# Designing a minibinder against a Chloroflexota Arc-like protein

The site on this Arc-like DNA binding domain-containing protein from Chloroflexota posed a mixed chemical problem. Its helices displayed aromatic and aliphatic side chains among charged ones, beside a tail with exposed backbone. A binder had to cover the greasy surface without stranding polar groups.

Target sequence: MSVQVTLTLPDKLRERAQRWANLTHRELPEALTDMLEIVLTPAHTAPNLDKPISAMLDHEVLALSRLQMPHEQGQQMGELLVKQREGELEESERPELLALMQVYERLWIRQSEALAEAVRRGLREPLEP

Starting binder: MTIEEYYQAMAAALEQIPEKKTAEALLDFFEGSPAVSGLSPEEKRELRRRMRRYIRRRFPDEQ

Backbone model:
Amino acid sequence: MSVQVTLTLPDKLRERAQRWANLTHRELPEALTDMLEIVLTPAHTAPNLDKPISAMLDHEVLALSRLQMPHEQGQQMGELLVKQREGELEESERPELLALMQVYERLWIRQSEALAEAVRRGLREPLEP
Amino acid sequence: MTIEEYYQAMAAALEQIPEKKTAEALLDFFEGSPAVSGLSPEEKRELRRRMRRYIRRRFPDEQ
Repeated sequence: MSVQVTLTLPDKLRERAQRWANLTHRELPEALTDMLEIVLTPAHTAPNLDKPISAMLDHEVLALSRLQMPHEQGQQMGELLVKQREGELEESERPELLALMQVYERLWIRQSEALAEAVRRGLREPLEP
Repeated sequence: MTIEEYYQAMAAALEQIPEKKTAEALLDFFEGSPAVSGLSPEEKRELRRRMRRYIRRRFPDEQ
């Protein structure tokens, strides 16, 4: 069962969202829902932390080191990356891949820094070389 | 970040990938990412060697 929500979008946001929807061959509500899932996952609700990793408490470092893109979004990105590598990526799929790559890269950078700090503090074991 | 720290981060990301070709595609993504732009060309080559070894160890039988 789903909930219906009505939004009033600023003109420039609507235009950017509509261009995204058109490029991905989706209706505007579907495109917005996809963007919200990407942005509102637990992994993305934390990216605006201003404090350096070195200033975080141990439990904060561990939590950040474990953040992952949601499973379904990660699977989708992996499938699109394989298509790109094999030359099978459709033009309509390219903006979706770009969006997923941007989110994943930002998350991975923060997770990587947190993982390195957790290992330096002795909170996690490094993976075998 | 050091080459070892990048290796650990990449290996951790690949641990959840069940298929070899998906893992290789994600590795290509990492190599093109500006996140590793701070490594020298020599360090990037060494990281690639370590990641290829990881892939061989993780997927010993090509499927």

All structures and binding outcomes here came from prediction, and none was measured. Every mutation was made in the 63-residue binder, and residues numbered above 63 belong to the target.

## Helices 1 and 2 against the target's helical face

The first variant combined A11V and K21I. Binder Ala11 had only grazed target Leu127, while Lys21 had rested on Val82 and formed a salt bridge with Glu86. Predicted affinity was far lower than for the starting design, and no reliable pose emerged. Isoleucine could not pair with a carboxylate, which may have contributed.

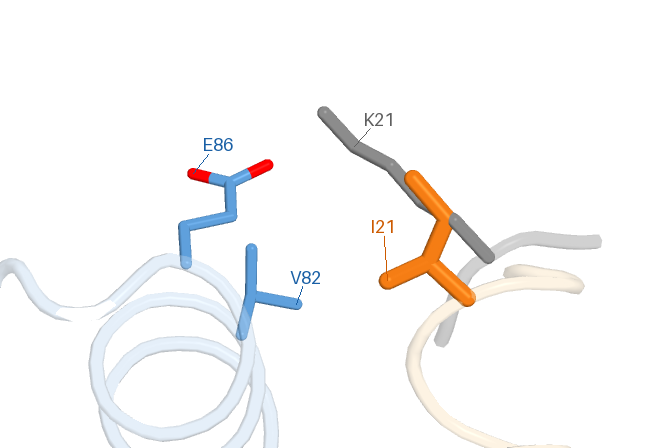
K21I beside target Val82 and Glu86, with the old side chain gray, the new one orange and target residues blue. In every panel, a dashed line is a polar contact in that particular model; the discussion ignores those that don't recur across predictions.

A9Q and F30Y enlarged two residues that lay against target Trp108, with Ala9 also touching Ser112 and Phe30 touching Tyr104. This pair was predicted to bind far worse, with no dependable model of the complex. Added polar bulk may have suited the aromatic surface poorly.

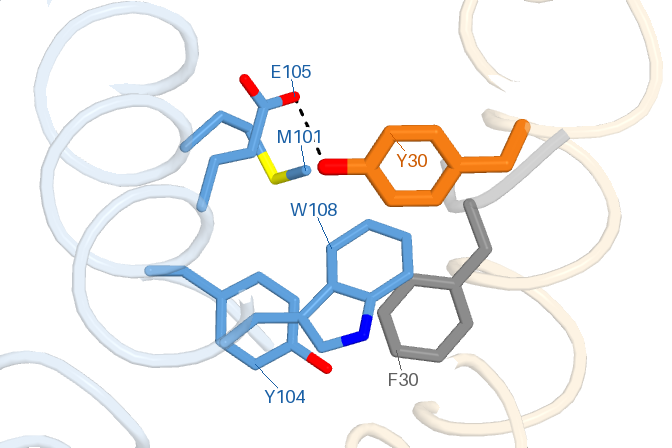
F30Y with target Met101, Tyr104, Glu105 and Trp108.

A12W replaced an alanine that brushed target Leu115 and Leu127, and A25E replaced one packed against Leu81 and Val82. Predicted affinity was lower. Trp12 reached Arg66 and Gln68, and Glu25 paired with Arg85, but the binder shifted, losing the Glu5 salt bridge to Arg120 and the Gln8 hydrogen bond to Leu127. Accommodating the larger side chains apparently cost existing contacts.

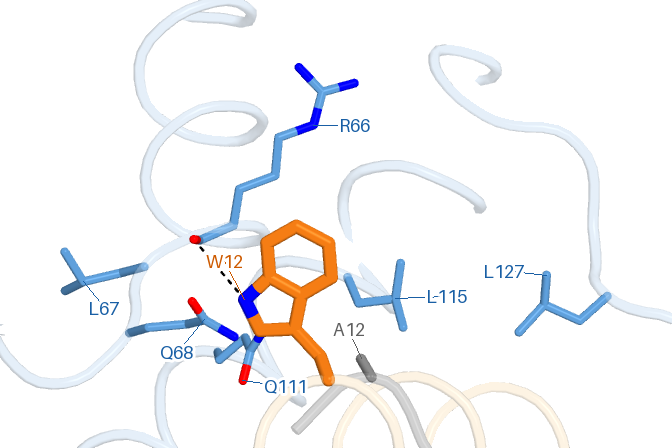
A12W among target Arg66, Gln68, Gln111, Leu115 and Leu127.

The next variant carried M10I, K21E, S33D and A35V. Met10 had touched target Trp108, Lys21 had paired with Glu86, Ser33 had hydrogen-bonded to Glu105, and Ala35 had contacted Trp108 and Ile109. The set was predicted to diminish binding sharply and gave no trustworthy pose. Placing acids beside two target glutamates plausibly caused repulsion.

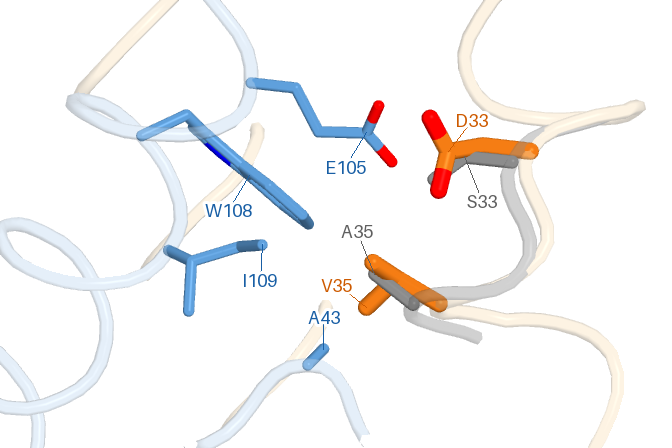
A35V and S33D near target Glu105, Trp108 and Ile109.

M1H, Q8Y, Q16I and K21V followed. Met1 had contacted target Ser112, Gln16 had touched Gln68, and Lys21 had met Val82 and Glu86. Gln8 had lain along Pro126 and Leu127, hydrogen-bonding to the latter's backbone. Predicted affinity was much lower, and the binder could not be placed with confidence. Losing both the Gln8 amide and the Lys21 charge was one possible cause.

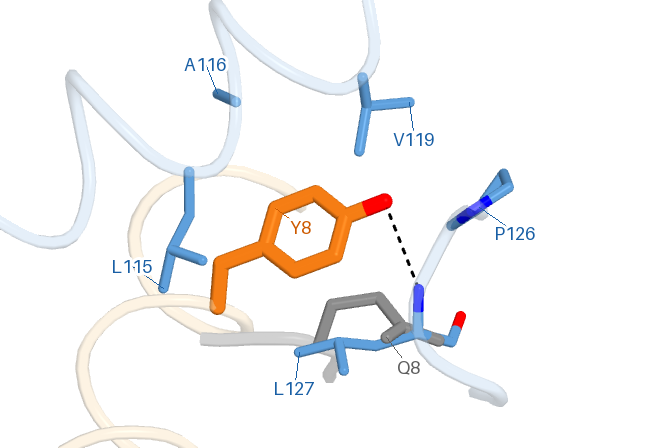
Q8Y near target Leu115, Val119, Pro126 and Leu127.

Q8I and A25L put large aliphatic groups where Gln8 had held the target's tail and Ala25 had met Leu81 and Val82. The variant was predicted to bind far worse, again without a credible pose. Isoleucine offered no side-chain hydrogen bond, and leucine may have crowded a close helix contact.

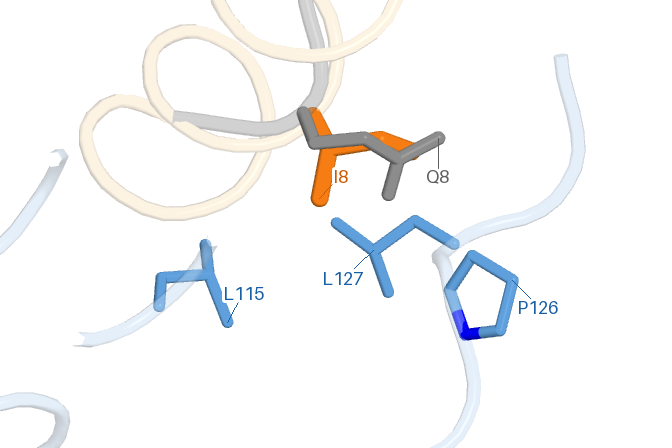
Q8I, laid onto the earlier design's pose, beside target Leu115, Pro126 and Leu127.

## Helix 1 and the target's tail

A9G, A11V, Q16P and F59Y came together. Ala9 had sat against target Trp108 and Ser112, Ala11 had skimmed Leu127, Gln16 had touched Gln68, and Phe59 had made no lasting contact. The combination was predicted to boost binding, and all four mutations entered the running best.

Gly9 made a backbone hydrogen bond to Trp108, Val11 packed against Leu127 and Glu128, and Gln8 gained a bond to the Glu128 backbone, although Arg57 lost its bond to Pro129. Pro16 still touched Gln68, and Tyr59 stayed off the interface. Removing a methyl group may have let helix 1 settle closer, but no mutation was isolated. The presence of A11V here cast suspicion on K21I in the first variant.

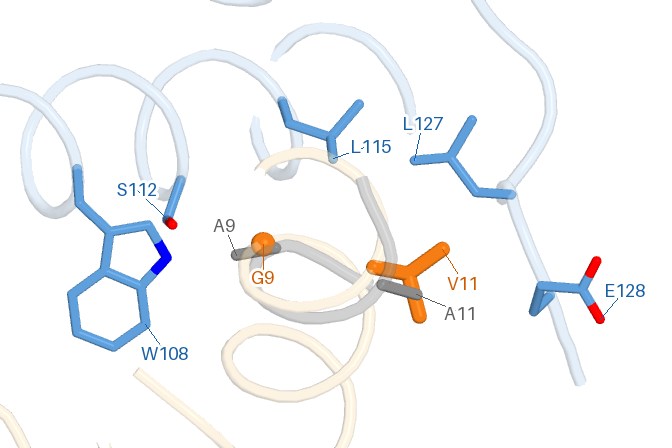
A9G and A11V with target Trp108, Ser112, Leu127 and Glu128.

A12Q altered an alanine whose backbone now bonded to target Gln68, and K21R altered the lysine beside Val82 and Glu86. Predicted affinity was essentially unchanged, so neither was kept. Arg21 preserved both contacts, consistent with a preference for positive charge. Gln12 added hydrogen bonds to Gln111, Arg124 and the Ser65 backbone, but Gly9 lost its bond to Trp108. The new bonds may only have repaid that loss and the cost of shedding water.

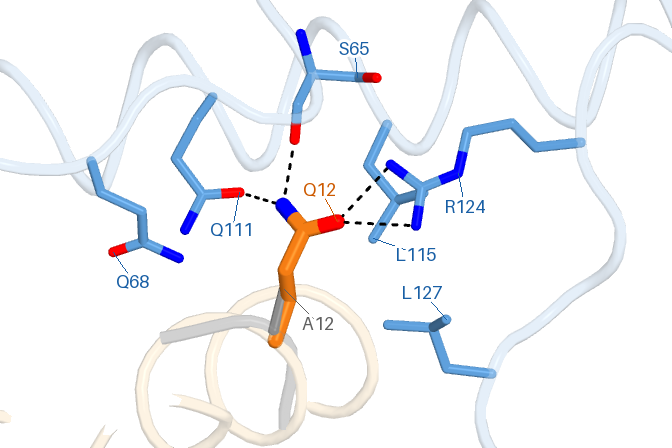
A12Q among target Ser65, Gln68, Gln111 and Arg124.

## The binder's aromatic residues and the loop after helix 2

Y7K changed a tyrosine resting on target Glu128, while F29Y added a hydroxyl to a ring contacting Leu81, Met101, Tyr104 and Glu105. The pair was predicted to bind worse than the running best. Lys7 bonded to the Glu128 backbone, but Gln8 lost its own bond there. Tyr29 hydrogen-bonded to Glu105 and left Leu81 and Tyr104, which suggested that useful nonpolar packing had been traded away.

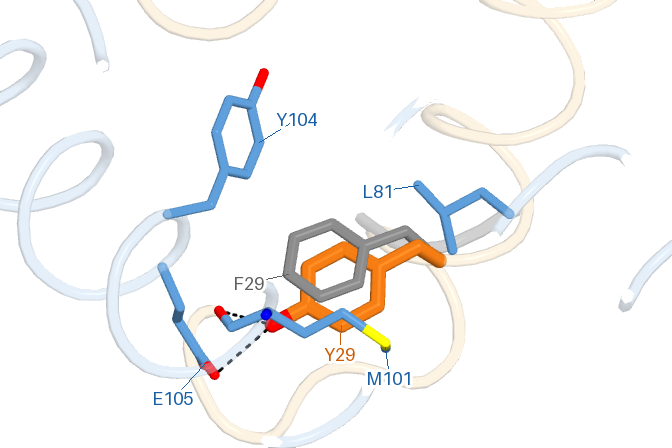
F29Y with target Leu81, Met101, Tyr104 and Glu105.

E4D shortened a residue that scarcely reached target Glu128. A35N accompanied it, where Ala35 had touched Ile109 and bonded through its backbone to Glu105. These mutations were predicted to diminish binding. Asn35 still contacted both partners and Asp4 had no steady one. Helix 1 gained a bond from Ala13 to Tyr104 but lost those from Gln8 to Glu128 and Gly9 to Trp108, so its seating may have been disturbed.

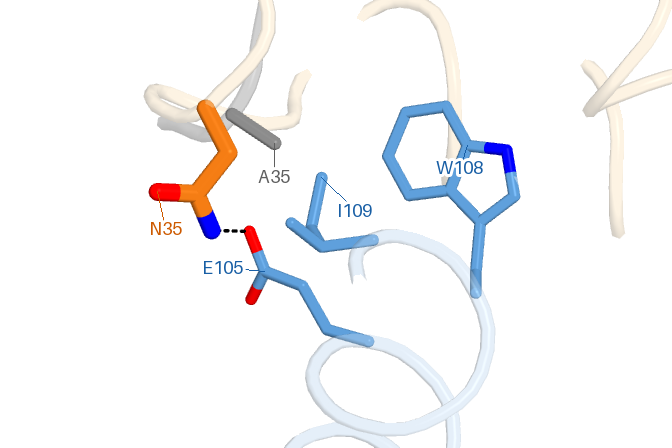
A35N beside target Glu105, Trp108 and Ile109.

L26Y and F30L moved an aromatic ring one turn along helix 2. Leu26 had contacted target Leu81 and Tyr104, and Phe30 had contacted Tyr104 and Trp108. Predicted affinity was higher, and both mutations joined the running best. Tyr26 extended its packing to Met77 and Gly78 and hydrogen-bonded to the Gly74 backbone. Leu30 kept both aromatic partners, and Phe29 gained Met77. Fuller coverage of this patch probably outweighed the contacts that helix 1 lost with Glu128.

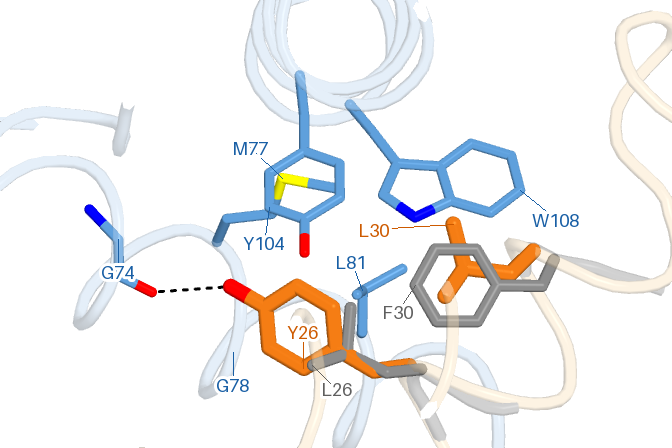
L26Y and F30L against target Gly74, Met77, Gly78, Leu81, Tyr104 and Trp108.

## Around target Trp108, Arg85 and Leu127

Y6F removed the hydroxyl from a ring packed on target Trp108, and V36L enlarged a residue just within reach of that tryptophan. The variant was predicted to bind better and became the running best. Phe6 kept the Trp108 contact, Leu36 made no steady contact, and Tyr7 left Leu127. These contacts did not explain the gain.

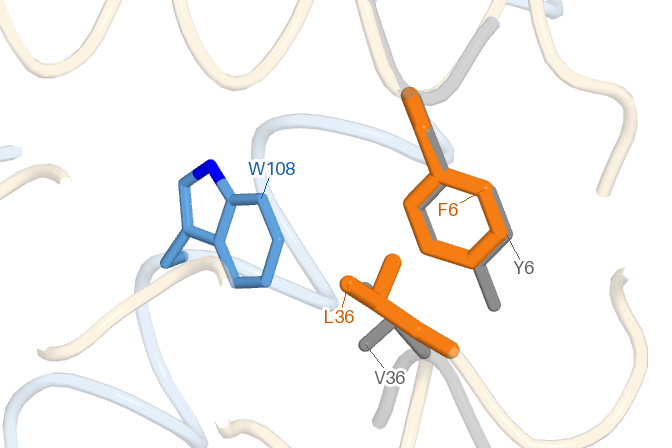
Y6F and V36L with target Trp108.

G9N added a side chain where glycine had bonded through its backbone to target Trp108, and E24R reversed a charge paired with Arg85. Predicted affinity was far lower. Asn9 kept the backbone bond and added one to Ser112, but Arg24 now lay close to Arg85. Charge repulsion was a likely cause, though asparagine may also have nudged helix 1, since Met1 lost Glu113 and Val11 lost Leu127.

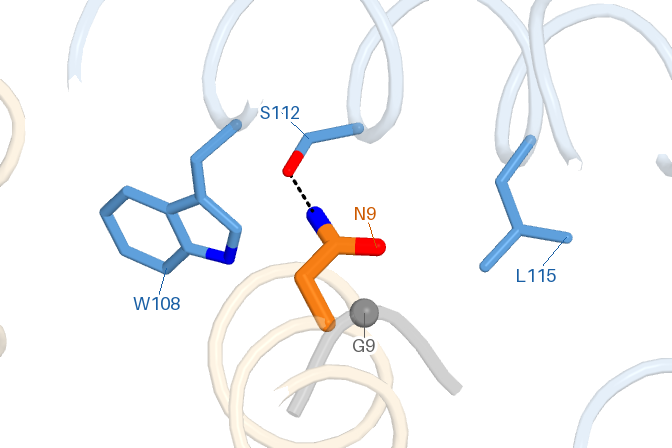
G9N beside target Trp108, Ser112 and Leu115.

Q8E, A12E, P16E and L30P were tried next. Gln8 had bonded to the target's Leu127 backbone, Ala12 had lightly touched Gln68, Gln111 and Leu115, Pro16 had grazed Gln68, and Leu30 had packed on Tyr104 and Trp108. The result was predicted to bind far worse and yielded no convincing complex. Glutamate lacked the amide's hydrogen-bond donor, and proline could have distorted helix 2.

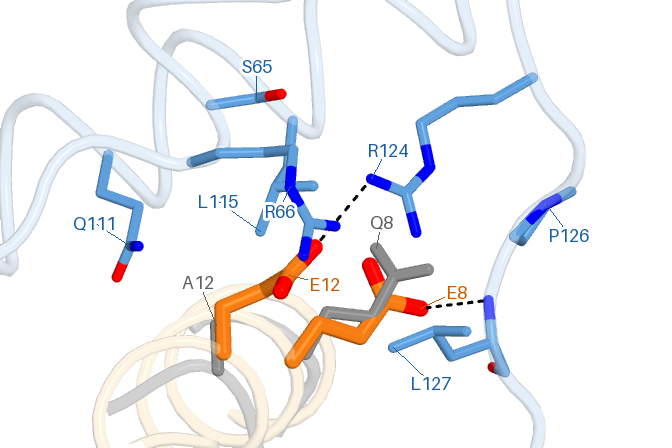
Q8E and A12E near target Arg66, Gln111, Leu115, Arg124 and Leu127.

E15L and D61G removed two acidic side chains, neither in steady contact with the target. They were predicted to boost binding and were carried forward. Leu15 packed on target Leu127 and Gln8 regained its bond to the Glu128 backbone, while Gly61 remained outside the interface. The leucine pairing was the more evident explanation, although reduced negative charge could also have helped.

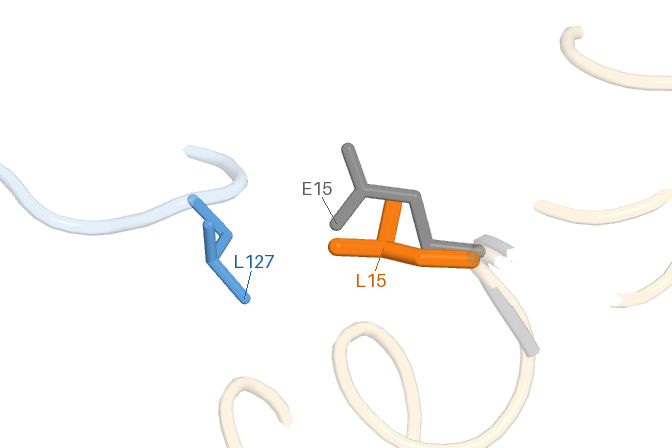
E15L next to target Leu127.

L15S, E24L, A25I and L30A each altered an established contact: Leu15 with target Leu127, Glu24 with Arg85, Ala25 with Leu81 and Val82, and Leu30 with Tyr104 and Trp108. Predicted affinity was much lower, and the pose was unresolved. Two trimmed leucines, a missing salt bridge and extra bulk at position 25 could each have contributed.

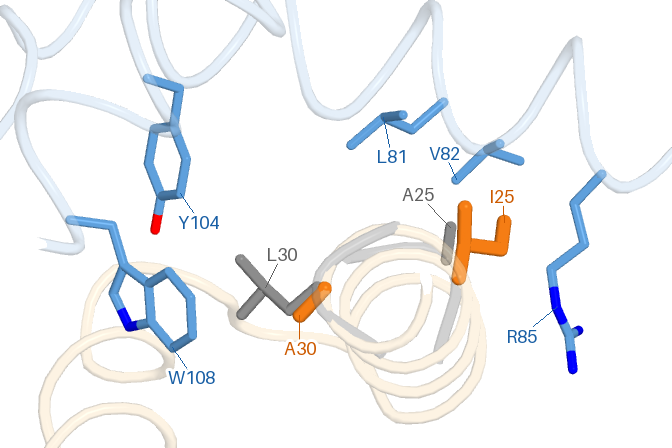
A25I and L30A, laid onto the earlier design's pose, with target Leu81, Val82, Arg85, Tyr104 and Trp108.

Q8F replaced the glutamine bonded to the backbone of target Leu127 and Glu128, and A25I replaced the alanine against Leu81 and Val82. This variant was predicted to bind far worse. Phe8 packed among Leu115, Val119, Arg124 and Leu127 without those hydrogen bonds, and Leu15 lost Leu127. Ile25 kept its neighbors and added Arg85. Extra packing apparently could not replace the polar hold on the tail, though the two mutations were not separated.

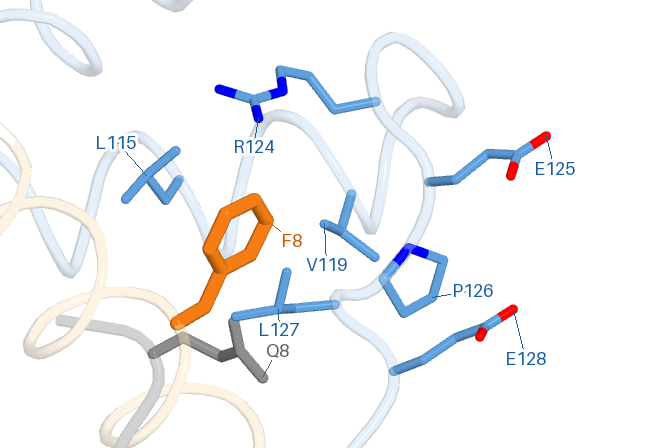
Q8F among target Leu115, Val119, Arg124, Leu127 and Glu128.

## The complete interface

The best design carried Y6F, A9G, A11V, E15L, Q16P, L26Y, F30L, V36L, F59Y and D61G. It was predicted to bind far better than the start, with a confidently modelled interface.

Final binder: MTIEEFYQGMVAALLPIPEKKTAEAYLDFLEGSPALSGLSPEEKRELRRRMRRYIRRRYPGEQ

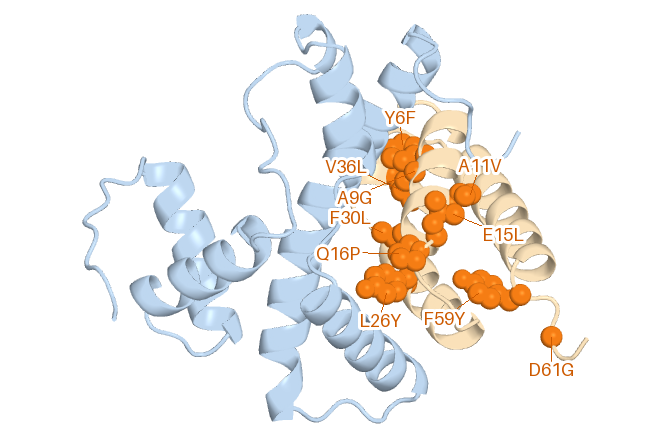
The final complex, with the target pale blue, the binder pale orange and side chains that differ from the start as orange spheres.

## What the target wants

The predictions favored a nonpolar center: binder Phe6, Met10 and Leu30 on target Trp108, with Tyr26 and Phe29 covering Met77, Leu81 and Tyr104. They favored glycine at position 9 and alanine at 25, where the helices met closely. Along the target's tail, they favored the Gln8 amide for backbone hydrogen bonds, with Val11 and Leu15 covering Leu127.

At the rim, the favored designs kept Glu24 and Asp28 facing target Arg85, Glu5 facing Arg120, and Ser33 bonded to Glu105. Lysine or arginine suited position 21, although its Glu86 salt bridge was absent from the final model.

The predictions argued against replacing Gln8, enlarging the side chains at 9 or 25, adding hydroxyls at 29 or 30, and setting like charges opposite each other. Because every variant combined mutations, these preferences remained inferences from recurring patterns and modelled contacts.